Student: The target is tropinone reductase from Fagaceae.

Target sequence: MPDAEIGNRESRWSLQGMTALVTGGTKGIGYAVVEELASLGASIHTCSRDEAQLNVCLHEWKAKGFQVTSSVCDVASQAQ

Starting minibinder: QETLWERFKRNAREAFREKGISDERVDLALDAIERLFRSGLLRDGATVVILMRPDDGKSPVLVFVFEDQ

Backbone model:
Amino acid sequence: MPDAEIGNRESRWSLQGMTALVTGGTKGIGYAVVEELASLGASIHTCSRDEAQLNVCLHEWKAKGFQVTSSVCDVASQAQ
Amino acid sequence: QETLWERFKRNAREAFREKGISDERVDLALDAIERLFRSGLLRDGATVVILMRPDDGKSPVLVFVFEDQ
Repeated sequence: MPDAEIGNRESRWSLQGMTALVTGGTKGIGYAVVEELASLGASIHTCSRDEAQLNVCLHEWKAKGFQVTSSVCDVASQAQ
Repeated sequence: QETLWERFKRNAREAFREKGISDERVDLALDAIERLFRSGLLRDGATVVILMRPDDGKSPVLVFVFEDQ
């Protein structure tokens, strides 16, 4: 995306009304996915095994007006 | 009592019920995540993304899997 159009992202693309489950949303690719989808209007439910990091991310996301909910969970360990 | 996985599932159902997604659709998505991780094909730390529209049972559920190398 051209930098000049970042401020109009919501008017050009919208995921308003869409929902997403994202595993491991507090770091790495998962974090980037949560940021991108939520910034486009999607509602996200995510997880992380690191409760402290999750709480930090949730405060940041709420401050940005993102619709994100979460639970502490280690999905890989659960499946084992 | 309630495992962290069970709590995650319960919270996901509640969050998406408010957005018009049925428990059945959420449960299918949660089952897909669980099956993918149980398959042994994903690394620890893989990201699974399930994207759904609110509604009507006609909309596709999109599944994306990312692995950081």

Tutor: All structures and binding outcomes here are predictions, with no measured affinities behind them.

Student: What does A32M do to the binder?

Tutor: Predicted affinity increases, and this mutant becomes the template, the design that further changes build on. Neither Ala32 nor Met32, in helix 2, makes steady contact with the target, and binder Leu51 loses its packing against target Ala20. The contacts don't explain the gain.

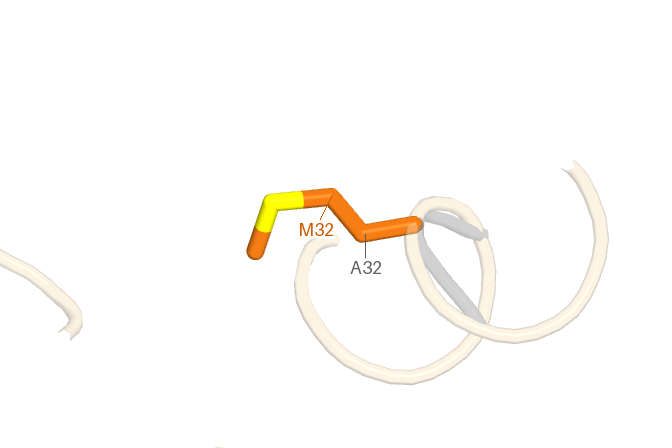
Close-up of A32M, with the old side chain gray and the new one orange; target residues, otherwise blue, are too distant to be drawn. Throughout, dashed lines are the polar contacts of just the one model drawn; some don't hold up in repeat predictions, and the text doesn't count them.

Student: What about T47Y?

Tutor: It comes out far behind in the prediction, so Thr47 stays. In strand 1, threonine packs against target Gly30 and hydrogen-bonds to its backbone. Tyrosine bonds to the target's Lys27 backbone instead and lies against Gly24, Ile29 and Gly30. Binder Asp44 also loses its salt bridge to target Arg49. A rigid ring may fit this glycine-rich stretch poorly.

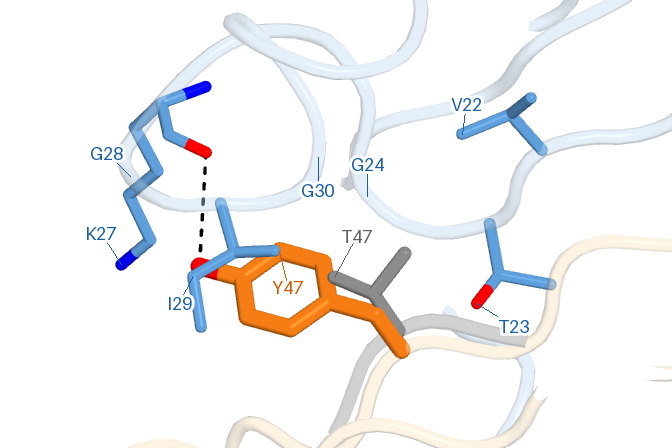
T47Y beside target Gly24, Lys27, Ile29 and Gly30.

Student: And L4Q, N11Q and T47R together?

Tutor: Predicted affinity increases, and all three enter the template. In helix 1, Leu4 only grazes the target, whereas Gln4 packs against target Cys73 and bonds to the Asp74 backbone. Gln11 keeps asparagine's bond to target Ser71. Arg47 bonds to the backbone of target Gly24 and Lys27, plausibly because a long, flexible donor can reach loop carbonyls. No single change can take the credit. The Asp44 salt bridge disappears here too, so it seems dispensable.

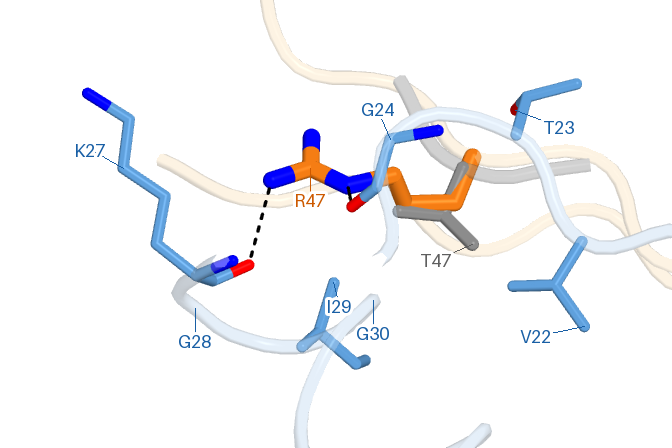
T47R with target Gly24, Lys27 and Gly30.

Student: How does Q11E with F37R fare?

Tutor: Predicted affinity decreases sharply, and neither is kept. Glu11 still bonds to target Ser71. Phe37, in helix 2, covers target Thr23, Val75 and Ala76; arginine packs only against Val75, while bonding to the Val75 and Ser77 backbones. Lost nonpolar packing may outweigh those bonds, though the two changes aren't separated.

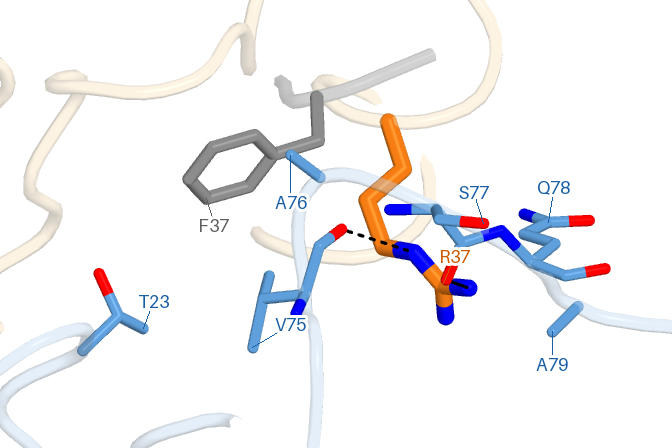
F37R near target Thr23, Val75, Ala76 and Ser77.

Student: What happens with Q4Y, L30Y and R47N?

Tutor: This mutant falls far behind the template in the prediction. Tyr4 loses the bond to target Asp74, and Tyr30, in helix 2, gives up leucine's contact with target Leu21. The shorter Asn47 bonds to the target backbone at Thr23 and Gly24 but no longer at Lys27. Any of these losses could contribute.

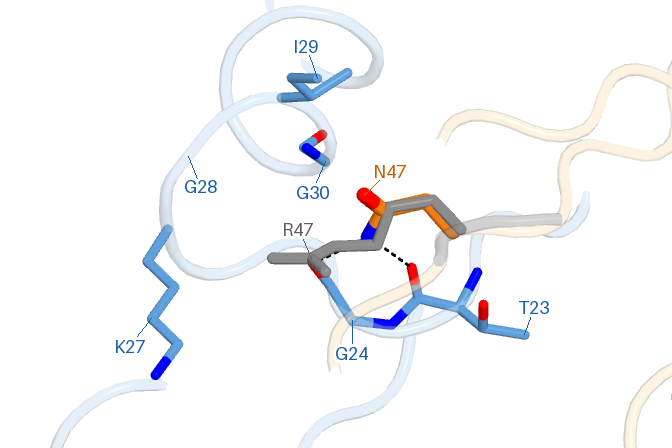
R47N with target Thr23, Gly24, Lys27 and Gly30.

Student: And R7W, F8M and R47Y?

Tutor: Predicted affinity decreases greatly. The binder cannot be placed reliably, so its new contacts are unknown. In the template, Arg7 only brushes target Ser71, but Phe8 sits among target His45, Cys47, Ser71, Cys73 and Val75. Replacing that ring along with Arg47 may disturb two anchors at once.

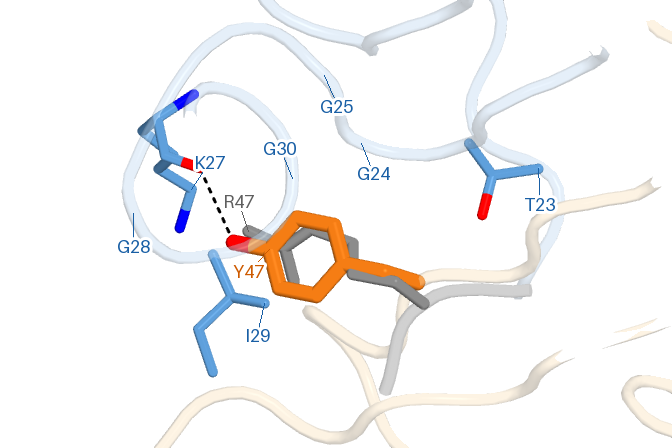
R47Y near target Gly24, Lys27 and Gly30.

Student: What does L51F do alone?

Tutor: It comes out behind in the prediction, so leucine stays. Leu51, in strand 1, touches target Met18; phenylalanine reaches Ala20 and Leu37 as well, while binder Phe16 loses target Ile44. The ring touches more of the target, but its bulk may disturb the neighbouring fit.

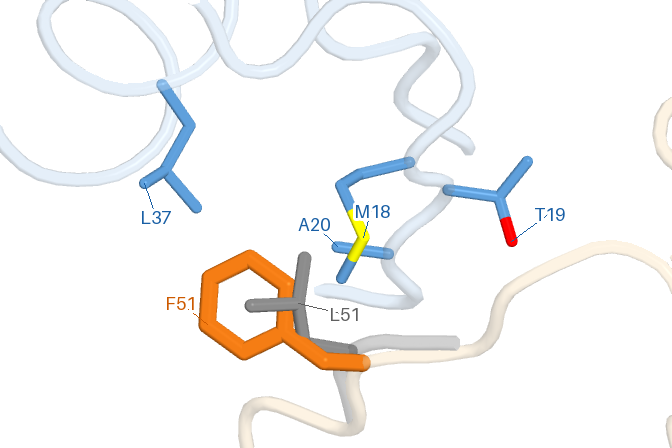
L51F among target Met18, Ala20 and Leu37.

Student: How about F37I, R38W and P54H?

Tutor: There is a large decrease in predicted affinity, and the template stands. Ile37 retains only target Val75 from phenylalanine's patch. Trp38, like arginine, hardly reaches target Gln78 and Ala79. In a binder loop, Pro54 touches target Gly17, while His54 packs against and hydrogen-bonds to Gly17, Met18 and Thr19. Those additions don't rescue the mutant, perhaps because packing is lost at position 37 and along helix 1.

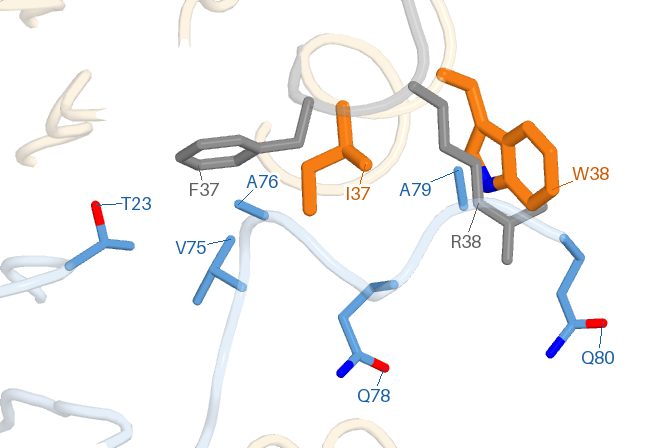
F37I and R38W with target Val75, Ala76, Gln78 and Ala79.

Student: What comes of Q4H with Q11Y?

Tutor: The pair lands far behind in the prediction, with no dependable bound arrangement. The template's glutamines bond to the target's Asp74 backbone and to Ser71. Rings may be unable to reproduce that flexible polar reach, but there are no new contacts to check this against.

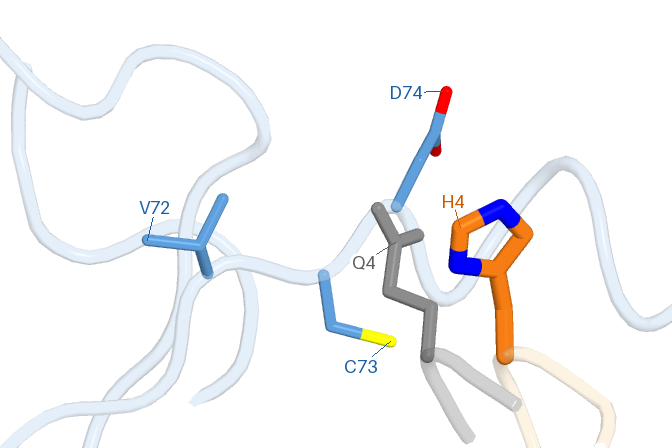
Q4H beside target Val72, Cys73 and Asp74.

Student: And F66I with D68Q?

Tutor: Predicted affinity is essentially unchanged, so the template is retained. Phe66, in strand 2, touches target Ile29 and Val33, and isoleucine keeps only Ile29. The binder's loop residue Gln68 packs against Ile29, which aspartate merely skims, and Arg47 gains that contact too. The gains and losses may cancel.

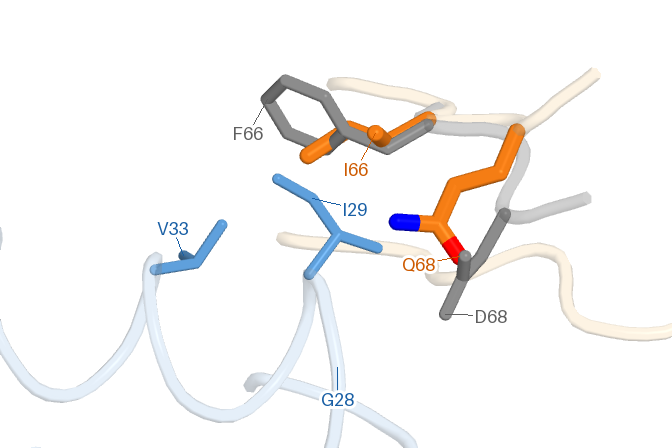
F66I and D68Q with target Gly28, Ile29 and Val33.

Student: What about R38L, I50W and F66W?

Tutor: Predicted affinity decreases steeply, and no trustworthy placement emerges. In the template, Arg38 is peripheral, Ile50 pairs backbone to backbone with target Leu21, and Phe66 covers target Ile29 and Val33. Two tryptophans might crowd the strand pairing, though the cause is unresolved.

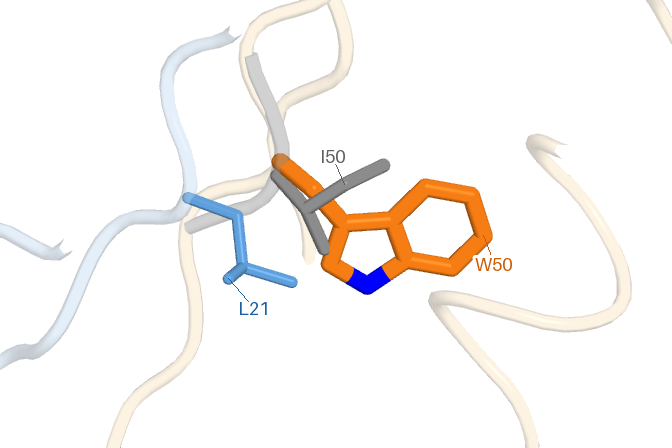
I50W next to target Leu21.

Student: How do R7K, F16W and I50V fare?

Tutor: They come out far behind in the prediction. Lys7 loses a marginal contact with target Ser71. Trp16, in helix 1, keeps target Thr19, Ala20, Leu21 and His45 but loses Ile44, and Val50 preserves the backbone bond to target Leu21. Such small differences don't explain so large a drop.

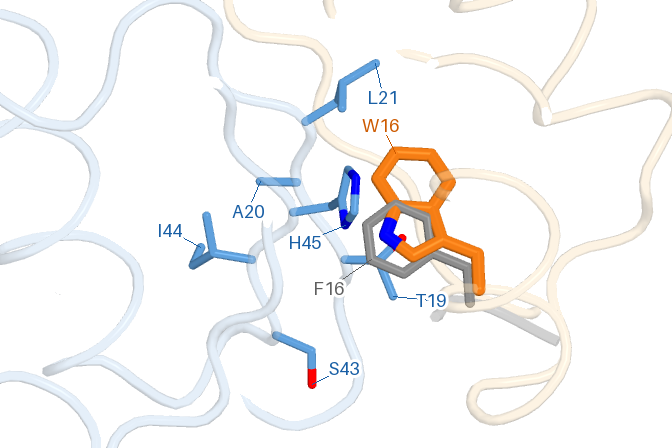
F16W among target Thr19, Ala20, Leu21, Ile44 and His45.

Student: And F37V, R47Q and I50F?

Tutor: Predicted affinity decreases, and none is carried forward. Val37 keeps target Val75 and Ala76, trading Thr23 for Gln78. Gln47 packs against target Thr23, Gly24 and Gly30 without arginine's hydrogen bonds. Phe50 keeps its backbone bond and adds packing against target Leu21, but binder Leu30 and Ile33 lose that residue, so the ring may be displacing its neighbours.

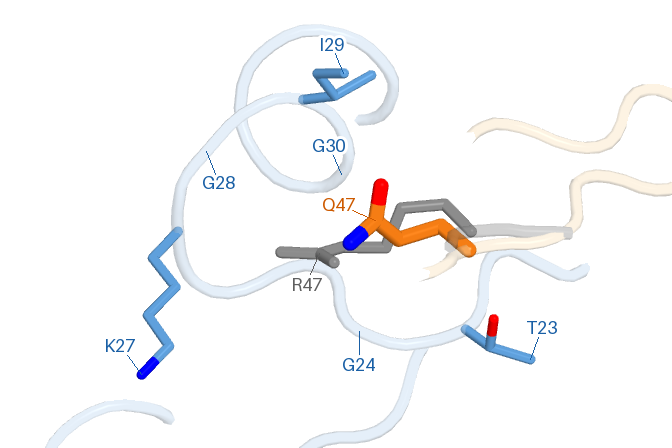
R47Q with target Thr23, Gly24, Lys27 and Gly30.

Student: What does R38L with V48T give?

Tutor: A large decrease in predicted affinity, with the binder's position left uncertain. Val48, in strand 1, bonds through its backbone to target Thr23. Threonine is similar in size, but its hydroxyl may be unwelcome there. Arg38 makes little contact, yet both mutants carrying R38L lack a reliable placement, so that change is also suspect.

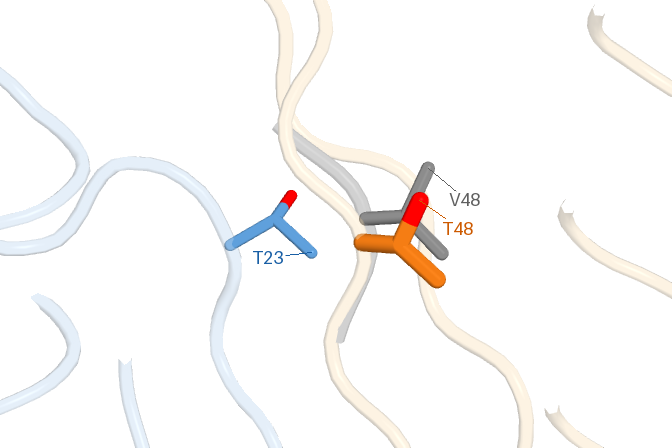
V48T beside target Thr23.

Student: What about F37S alone?

Tutor: It comes out behind in the prediction, so Phe37 stays. Serine bonds to the target's Val75 backbone but gives up the ring's packing against Thr23, Val75 and Ala76. With the change isolated, this suggests that a hydrogen bond is a poor substitute for covering that patch.

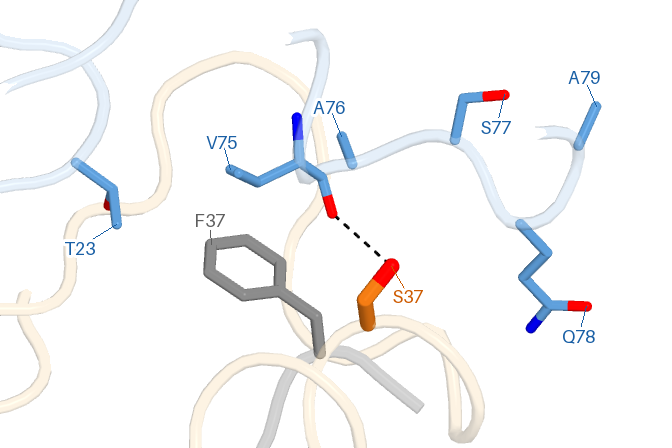
F37S near target Thr23, Val75 and Ala76.

Student: And Q11E with A12T?

Tutor: This mutant comes out ahead in the prediction and becomes the template. Glu11 keeps the bond to target Ser71, and Thr12, like alanine, touches target His45. The differences lie elsewhere: binder Trp5 and Phe37 gain target Ala79, and binder Lys19 bonds to target Ser43, while binder Phe8 and Phe16 lose some packing. Helix 1 may settle differently, but neither change is isolated. Glu11 also appears in the F37R mutant, which now points suspicion toward that arginine.

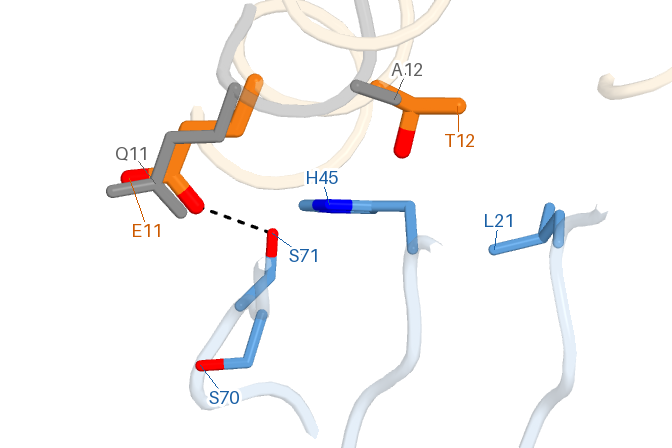
Q11E and A12T with target Leu21, His45, Ser70 and Ser71.

Student: What does F37Q do?

Tutor: Predicted affinity decreases, and the template keeps Phe37. Glutamine bonds to the target's Val75 backbone but loses the packing against Val75, Ala76 and Ala79. As with serine, a polar group seems ill suited to this nonpolar surface.

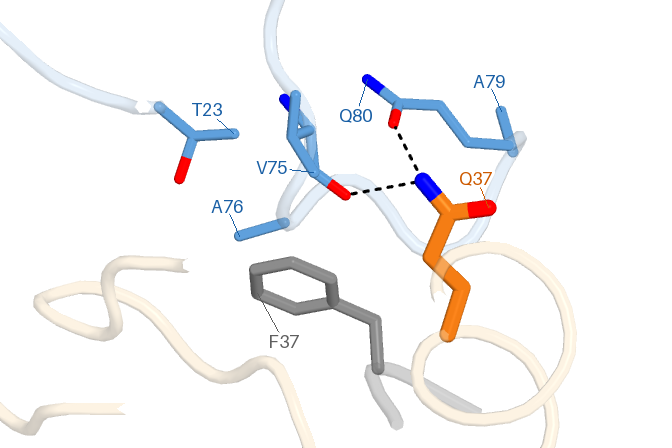
F37Q near target Val75, Ala76 and Ala79.

Student: Which design is best overall?

Tutor: The current template, carrying L4Q, N11E, A12T, A32M and T47R relative to the start. It comes out far ahead of the starting design in the prediction, and its interface is modelled with confidence.

Final sequence: QETQWERFKRETREAFREKGISDERVDLALDMIERLFRSGLLRDGARVVILMRPDDGKSPVLVFVFEDQ

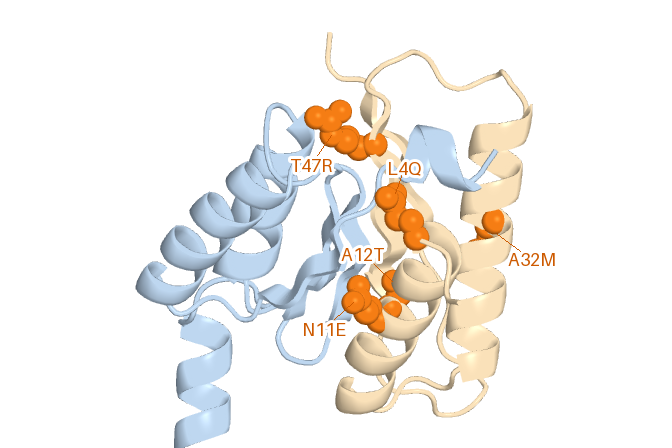
The whole final complex, with the target pale blue, the binder pale orange and side chains that differ from the start as orange spheres.

Student: So what does this target want from a binder?

Tutor: The predictions favor a binder strand whose Val48, Ile50 and Met52 pair through the backbone with target Thr23, Leu21 and Thr19. Around it they favor aromatic packing: binder Phe8 and Phe16 on the target's strands, and binder Trp5 and Phe37 around target Val75 and Ala79. Phe37 has the most direct support, since every mutant replacing it falls behind.

At the edges, they favor flexible polar side chains: Gln4 for the target's Asp74 backbone, Glu11 for its Ser71, and Arg47 for its Gly24 and Lys27 backbones. These, like Thr12, are supported only in combination, while Met32 helps alone for no evident reason.

They disfavor tyrosine at binder position 47, phenylalanine at 51 and polar residues at 37. Less certainly, they also argue against rings at 4, 11 and 50 and leucine at 38. Extra contacts are no guarantee of higher predicted affinity, especially when existing packing is lost.